The target is a VanZ family protein from Neisseria.

Target sequence: MLTPTIPRNRWLLFSVLWLTAMLYQLLQESSGGTAPFPHFDKIAHFAIFFAQFWLLSKIWLNERYNIPIRSLVITAVCLAAVTETAQALFTNTRQGDWLDAIADIAGATTALWLAQKVQNAHRNI

Starting minibinder: KKKKKKNDDDLEKKIQKIMFSIFAILWSFAVEYLKKLLKDDPHGKGGKAKIAAAARFTFFFSFFLFILLQP

Here is the predicted structure of the unmutated complex.
């Protein structure tokens, strides 16, 4: 299957802005600990990826198109790998915390699952 | 059949209201953390970096809340 056409609407703009903000945040974590408590970092990873992929899914939902789930899942895995690598390179510590990548993917898949339920509601009935 | 699109909007809006609530809670945690850092160790050997990071998290969650307020 060819890559789906990406509609040009405000959700594409919001998705790009959020991605830019996410990459900026990752570049800024060079030396400071950011966790207010043990699990906040995992929650933040989940929330950031959830928001990213909800915004991406809205691109197609807004136009009542089918959401390209396979492409977005692949993107989520790639983005999680890129962000984990960026954190390892730009942080003071080199801990390969692949649990962050799991939280990222979990957030993305939850967002896509919710977006699919909305898509199904559009067709159901 | 035209009435059906209104039901679709209701589900989507409901989901986004829940998202807004959850991210507002996350925003609140980020703000509380920022307040604690300012109270406990403001001069900071590394405290400035922690305060800056907490501020960035606060701004980041605020940005998503702003996006959700868009129609």
């Amino acid at each position: 299957m060819l890559t789906p056409t990406i509609p040009r609407n405000r959700w594409l703009l919001f998705s790009v802005l959020w991605l830019t903000a996410m990459l900026y945040q990752l570049l800024q974590e060079s030396s400071g600990g950011t966790a207010p408590f043990p699990h906040f970092d995992k929650i933040a990873h989940f929330a950031i990826f959830f928001a990213q992929f909800w915004l991406l899914s809205k691109i197609w939902l807004n136009e009542r198109y089918n959401i390209p789930i396979r492409s977005l899942v692949i993107t989520a895995v790639c983005l999680a790998a890129v962000t984990e690598t960026a954190q390892a390179l730009f942080t003071n510590t080199r801990q390969g915390d692949w649990l962050d990548a799991i939280a990222d993917i979990a957030g993305a898949t939850t967002a896509l699952w919710l977006a699919q339920k909305v898509q199904n509601a559009h067709r159901n009935i | 059949k035209k009435k059906k699109k209104k039901n679709d909007d209701d589900l989507e809006k409901k989901i986004q209201k829940i998202m807004f609530s959850i991210f507002a809670i996350l925003w609140s945690f980020a703000v509380e953390y920022l307040k604690k850092l300012l109270k406990d160790d403001p001069h900071g050997k590394g405290g400035k970096a922690k305060i800056a990071a907490a501020a960035r998290f606060t701004f980041f969650f605020s940005f998503f809340l702003f996006i959700l307020l868009q129609p």

All structures here are computer models, and every binding outcome is predicted from them rather than measured.

If D8→A, G46→E and F60→M are built into the starting binder, the target is predicted to find it a tighter partner. In the second helix, flexible M60 keeps the phenylalanine's contacts with target W18, A21, M22 and I48 and also reaches Q25. In the first helix, A8 sheds a charge and packs against target A121 as well as H122. Binder position 46 makes no steady contact either way. No single change can claim the gain, and all three carry forward as the current lead.

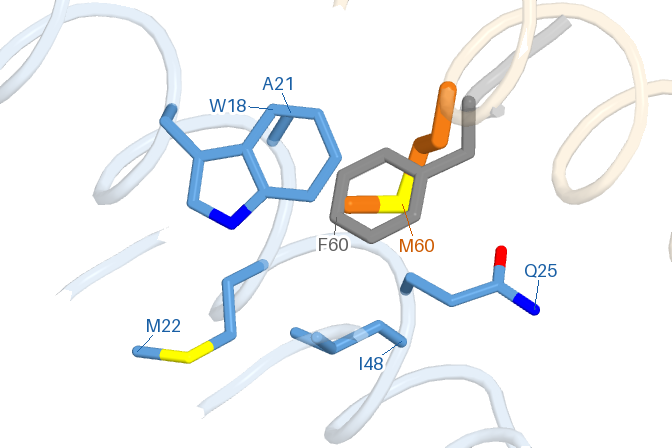
F60→M beside target W18, A21, M22, Q25 and I48, with the old side chain gray, the new one orange and target residues blue. Dashes in these pictures mark polar contacts in a single prediction; the description keeps to bonds found in a majority of the models.

K4→R with D9→S is predicted to bind about as well as the current lead. Near the start of the binder, R4 only grazes target I125, where lysine packed, and S9 gives up a salt bridge to target R64. Neither contact seems essential, and the lead stands.

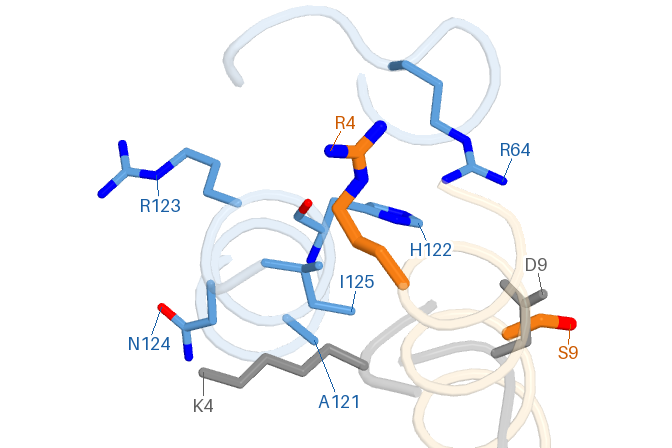
K4→R and D9→S near target R64, H122 and I125.

With the current lead as the baseline, F23→R plus Y33→I sharply lowers predicted affinity. The model cannot place this variant reliably, so only the old contacts offer clues. In the first helix, F23 lies against target A47, F50 and A51, a nonpolar patch likely to suit a charged arginine poorly. Binder Y33 packs along the target's T34–P36 loop and makes a backbone hydrogen bond that isoleucine's side chain cannot.

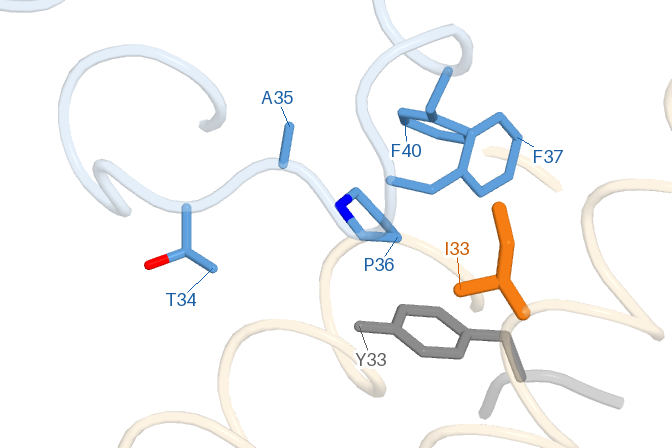
Y33→I beside target T34, A35 and P36.

Versus the current lead, the M19→S, F64→A variant is predicted to be a much weaker binder. The ring of F64, in the second helix, spans target W18, A51 and L55, while alanine reaches only W18. In the first helix, M19 covers target F50 and W54, while serine hardly meets F50. Shrinking both side chains presumably leaves hydrophobic surface uncovered.

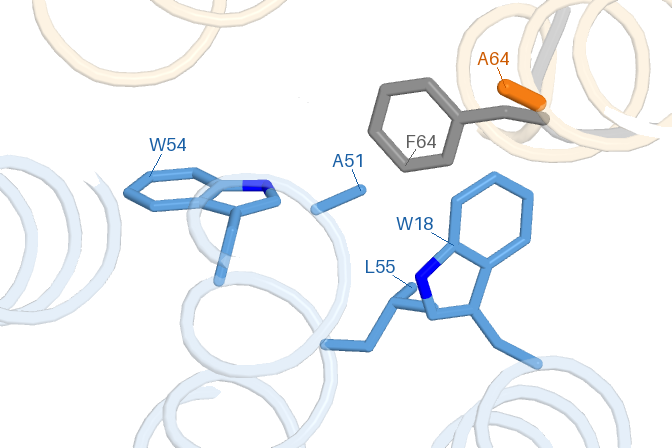
F64→A among target W18, A51, W54 and L55.

Given Y33→E and A53→E, predicted binding rises. Binder E33 still packs on target T34 and P36 and hydrogen-bonds to T34, so this loop evidently does not require an aromatic partner. From the second helix, E53 also reaches target T34, whereas alanine only brushed Q25. Binder F29 gains contact with target P36. Both glutamates join the lead.

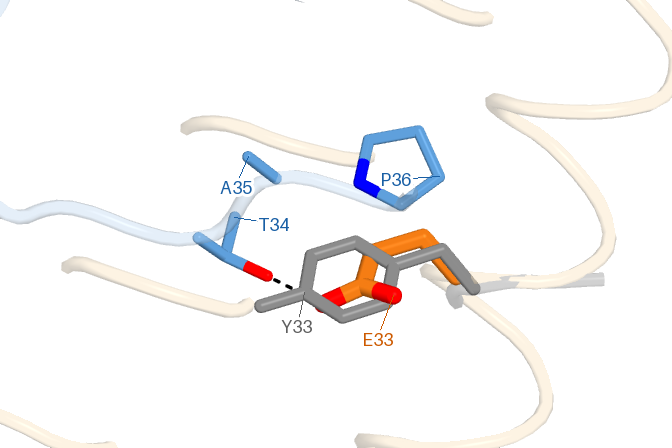
Y33→E beside target T34, A35 and P36.

If E12→Q, R56→D and F64→E are introduced together, the target is expected to find the binder a far looser partner. No dependable complex emerges. In the lead, first-helix E12 forms a salt bridge with target K58, which neutral glutamine cannot. Second-helix R56 lies along target Y24, Q25 and Q28 and hydrogen-bonds to Q25, probably beyond aspartate's reach. E64 would put a charge in a hydrophobic site. Any of these could be costly.

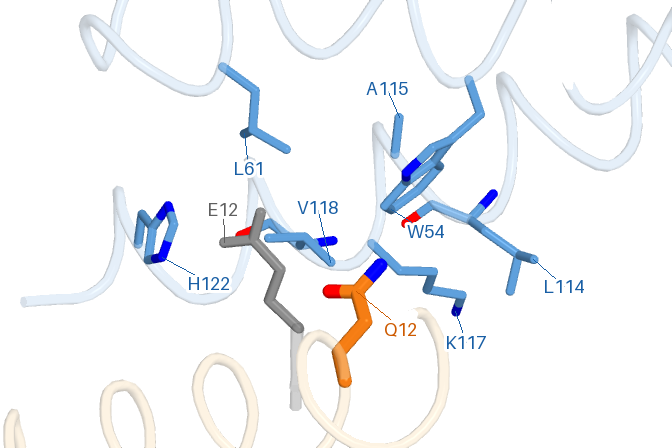
E12→Q, overlaid on the earlier design's pose, near target W54, V118 and H122.

The combination M19→I, K50→Q, I67→A and P71→Q is predicted to bind more tightly than the current lead. Binder I19 retains target F50 and W54, and binder Q50 retains target T34. Near the binder's end, A67 keeps target F14 but releases W11 and L55. Terminal Q71 trades a backbone hydrogen bond with target R10 for packing on W11 and K58 and a hydrogen bond to W54, so the smaller residue at 67 may make room for it. Binder Q16 loses its hold on target W54, while binder E12 gains a salt bridge to target R64 and a hydrogen bond to H122. All four changes are kept.

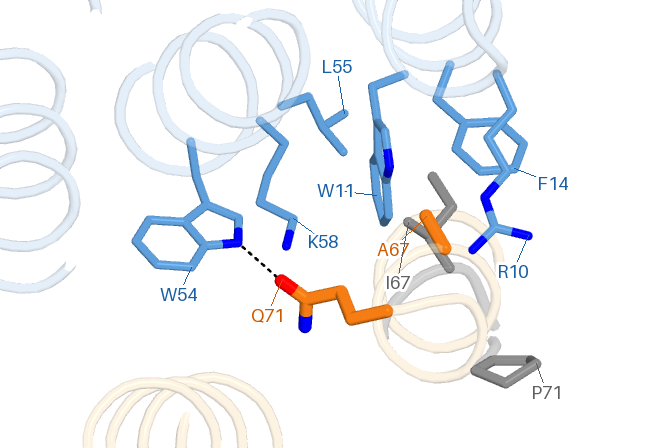
I67→A and P71→Q near target W11, F14, W54, L55 and K58.

Against the current lead, A8→Q, E12→I, L26→Q and A67→P greatly lower predicted affinity. The model finds no convincing fit. Isoleucine cannot reproduce E12's polar bonds to target K58, R64 and H122, and proline may distort the second helix where it meets target F14. Glutamines also replace A8, against target A121 and H122, and L26, just within reach of target I43 and A47. Their effects cannot be separated.

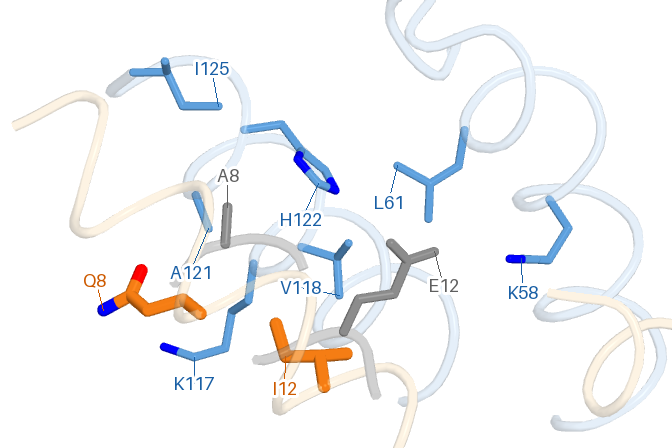
E12→I and A8→Q, overlaid on the earlier design's pose, near target K58, V118, A121 and H122.

Versus the current lead, the E12→D, F23→R, R56→T variant is expected to be far weaker. Its placement is uncertain. Binder D12 keeps the charge but may be too short for target K58 and R64, and T56 lacks arginine's reach toward target Q25. Arginine again replaces the ring at binder position 23, strengthening the suspicion that this site needs a nonpolar side chain.

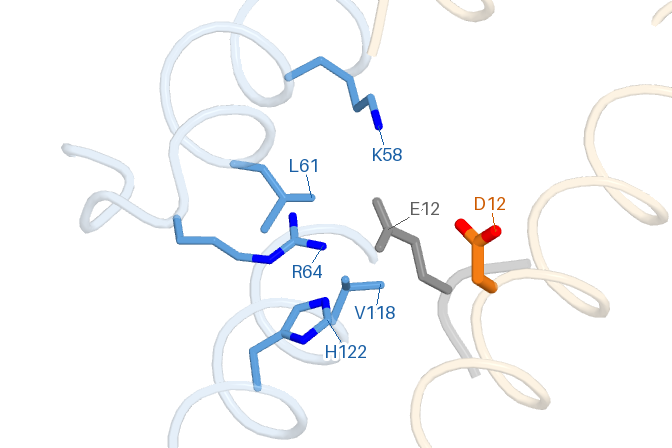
E12→D, overlaid on the earlier design's pose, near target K58, R64 and H122.

Given L11→Y and K14→E, predicted binding stays level. In the first helix, tyrosine packs against target K117, V118 and A121, improving on leucine's glancing contact, while position 14 stays clear of the target. However, binder E12 loses its bridge to target R64 and binder Q71 its hydrogen bond to target W54. Gains and losses may cancel, and the lead is unchanged.

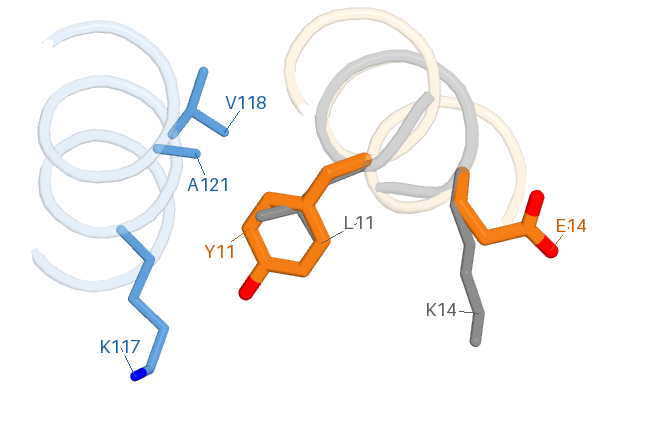
L11→Y and K14→E near target K117, V118 and A121.

If D9→E and E33→L are made, the target is predicted to find the binder an essentially unchanged partner. Binder position 9 remains at the fringe, near target H122. L33 packs on target T34 as well as P36, while binder E12 loses its bridge to target K58. Position 33 apparently can do without its charge, but neither change is adopted.

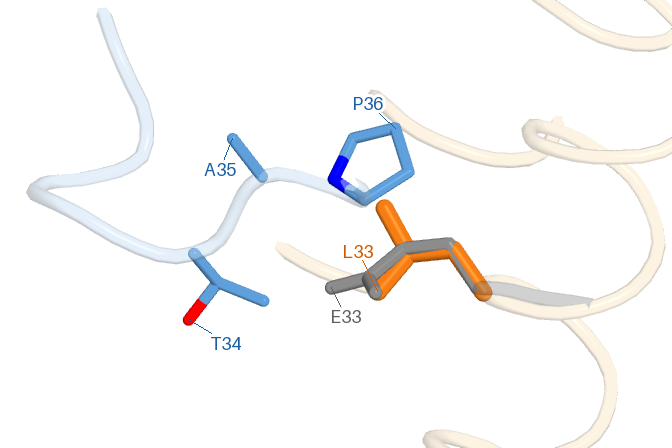
E33→L beside target T34, A35 and P36.

The set E12→P, E46→D and F64→N is expected to bind much more loosely than the current lead. The model gives no trustworthy arrangement. Proline removes E12's salt bridges and may kink the first helix. Small, polar asparagine is a poor substitute for F64's ring against target W18, A51, W54 and L55. Binder E46 only skims target S31, making it a less likely cause.

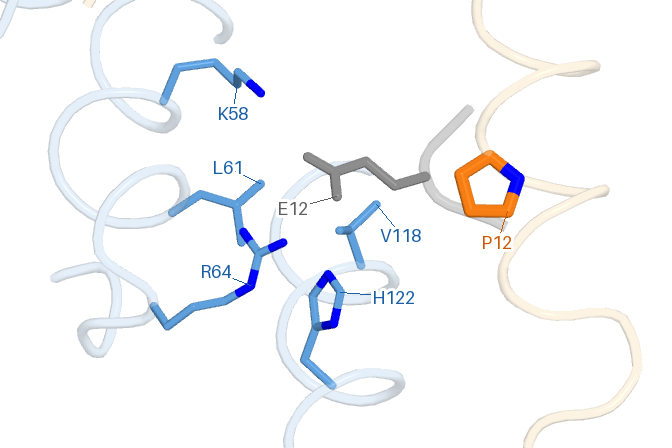
E12→P, overlaid on the earlier design's pose, near target K58, R64 and H122.

With the current lead as the baseline, K4→W, D9→S, I19→W and E33→T lower predicted affinity. Binder W19 keeps target F50 but leaves W54 for F46 and L114, suggesting that it is too bulky for isoleucine's place. W4 packs on target H122 and I125, while S9 and T33 offer little or no contact. Binder E12 loses its bonds to target R64 and H122, and binder K5 ends up near R64, where like charges repel.

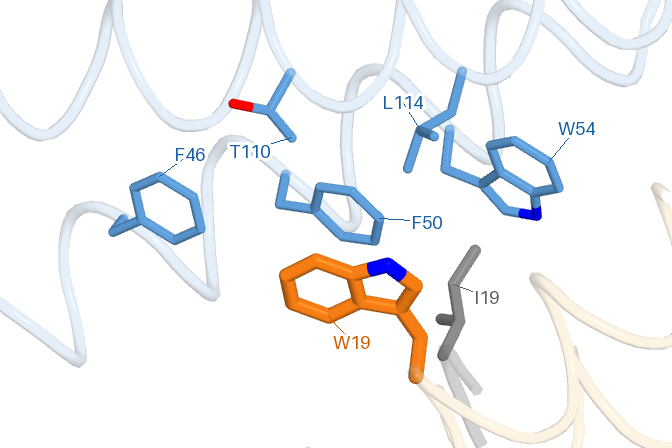
I19→W among target F46, F50, W54 and L114.

Versus the current lead, the K5→R, A8→K, M60→L variant is predicted to be much the weaker binder. L60 keeps target W18 and A21 but loses M22, Q25 and I48. Phenylalanine and methionine both reached M22 and I48, so shorter, branched leucine may underfill the site. R5 loosens contact with target I125, and K8 shifts from target H122 toward N124 and I125. Binder E12 and Q71 also lose contacts, so leucine may not be the only cause.

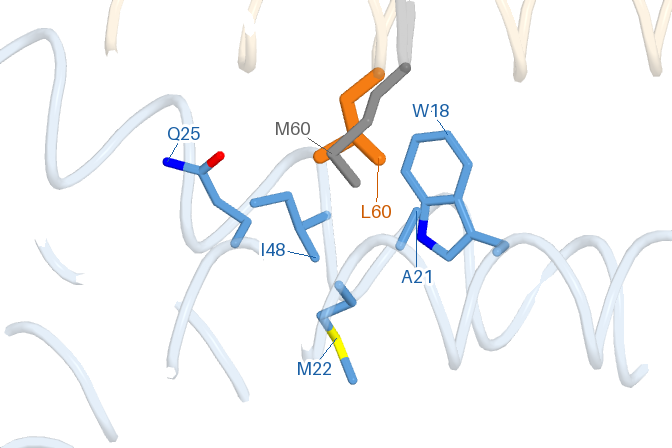
M60→L beside target W18, A21, M22, Q25 and I48.

Given F64→L and A67→Y, predicted binding drops steeply. No reliable pose is found. Leucine is hydrophobic but may not match the ring's broad coverage of target W18, A51, W54 and L55. One helical turn along, tyrosine may crowd the spot where alanine meets target F14.

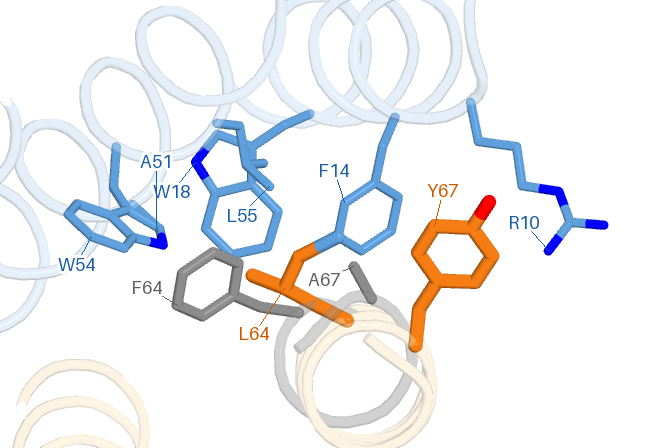
F64→L and A67→Y near target F14, W18, W54 and L55.

If L11→V and F29→W are introduced, the target is expected to hold the binder about as tightly as it holds the current lead. Binder V11 packs on target A121. Farther along the first helix, W29 exchanges target P36 and F37 for F40 and I43, one hydrophobic patch for another. Both positions seem tolerant, and the lead stays.

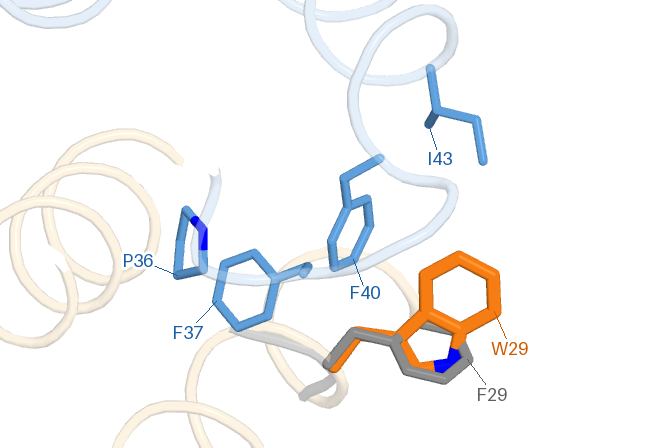
F29→W near target P36, F37, F40 and I43.

D10→V with G44→S is predicted to bind more tightly than the current lead. Neither position, one in the first helix and one in the connecting loop, touches the target steadily before or after. Elsewhere, binder E53 gains packing on target S31 and binder E12 loses its bridge to target K58. The contacts do not clearly explain the gain. Both changes carry forward.

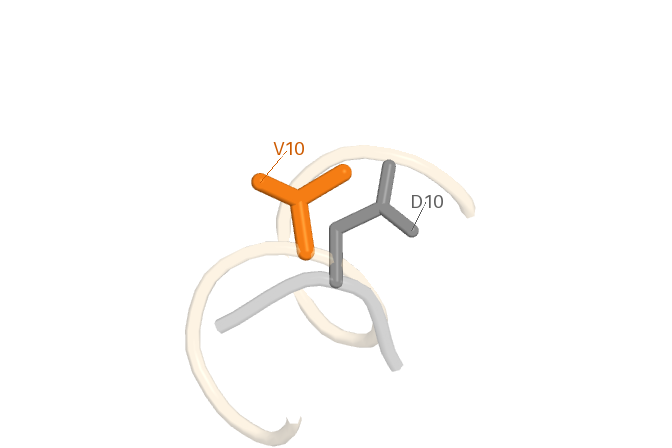
D10→V, with no target residue close enough to be drawn.

Relative to the current lead, A8→R plus F64→D sharply lowers predicted affinity. The model cannot settle on a complex. Aspartate would bring a short, charged group to the hydrophobic site around target W18 and L55, and arginine may be too large for alanine's place against target A121 and H122.

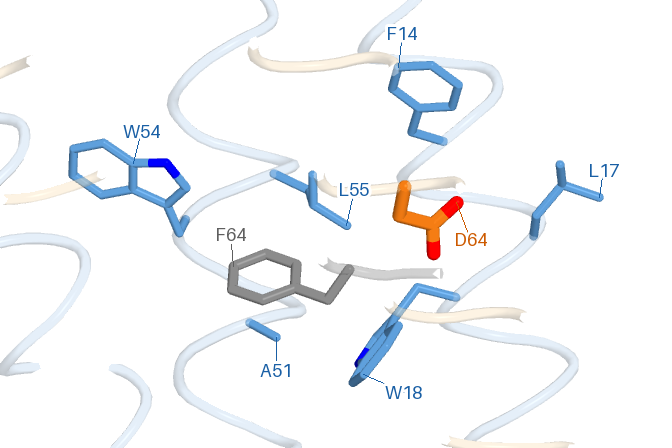
F64→D, overlaid on the earlier design's pose, among target W18, A51, W54 and L55.

Versus the current lead, the F57→N, F61→H, Q70→N variant is expected to be a far weaker binder. In the second helix, F57 packs on target Q25, F40 and A44, whereas asparagine only grazes Q25 and F40. H61 loses a faint contact with target A47, and binder F29 comes away from target P36 and F37. N70 keeps target F14 and adds a backbone hydrogen bond to R10, so the lost ring at 57 is the likeliest cause.

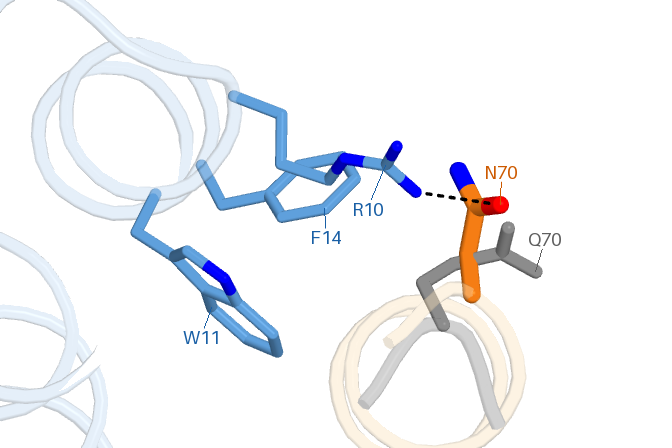
Q70→N near target R10, W11 and F14.

The best design overall is the lead that took up D10→V and G44→S. It is predicted to bind far better than the starting design, with a confidently modelled interface.

Final minibinder: KKKKKKNADVLEKKIQKIIFSIFAILWSFAVEELKKLLKDDPHSKEGKAQIAEAARFTFMFSFFLFALLQQ

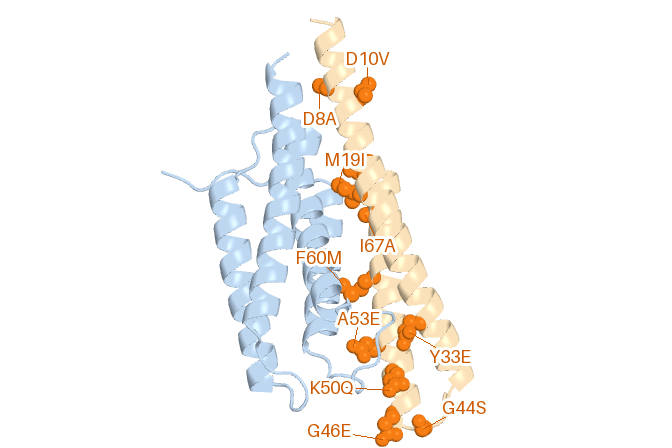
The final complex, with the target pale blue, the binder pale orange and side chains that differ from the start shown as orange spheres.

The predictions favor a hydrophobic core spread across both binder helices, though every trial combines changes and so each position's role is inferred. Keep phenylalanine at 64 against target W18, A51, W54 and L55, since every variant replacing it fares much worse. Keep it also at 23, against target A47, F50 and A51, and at 57, against target F40 and A44. Position 60 favors a long nonpolar side chain such as methionine, reaching from target W18 to I48. Position 19 suits methionine or isoleucine over target F50 and W54.

Around that core, the models favor glutamate at 12 near target K58, R64 and H122, arginine at 56 beside target Q25, and glutamine at 71 bonded to target W54. Glutamate at 53 meets target S31 and R94 in the final model. Small alanines suit 8 and 67, while 4, 9, 11, 29 and 33 allow more variety. The predictions argue against charged or small polar residues in the core, prolines within the helices, and bulky side chains at 8, 19 and 67.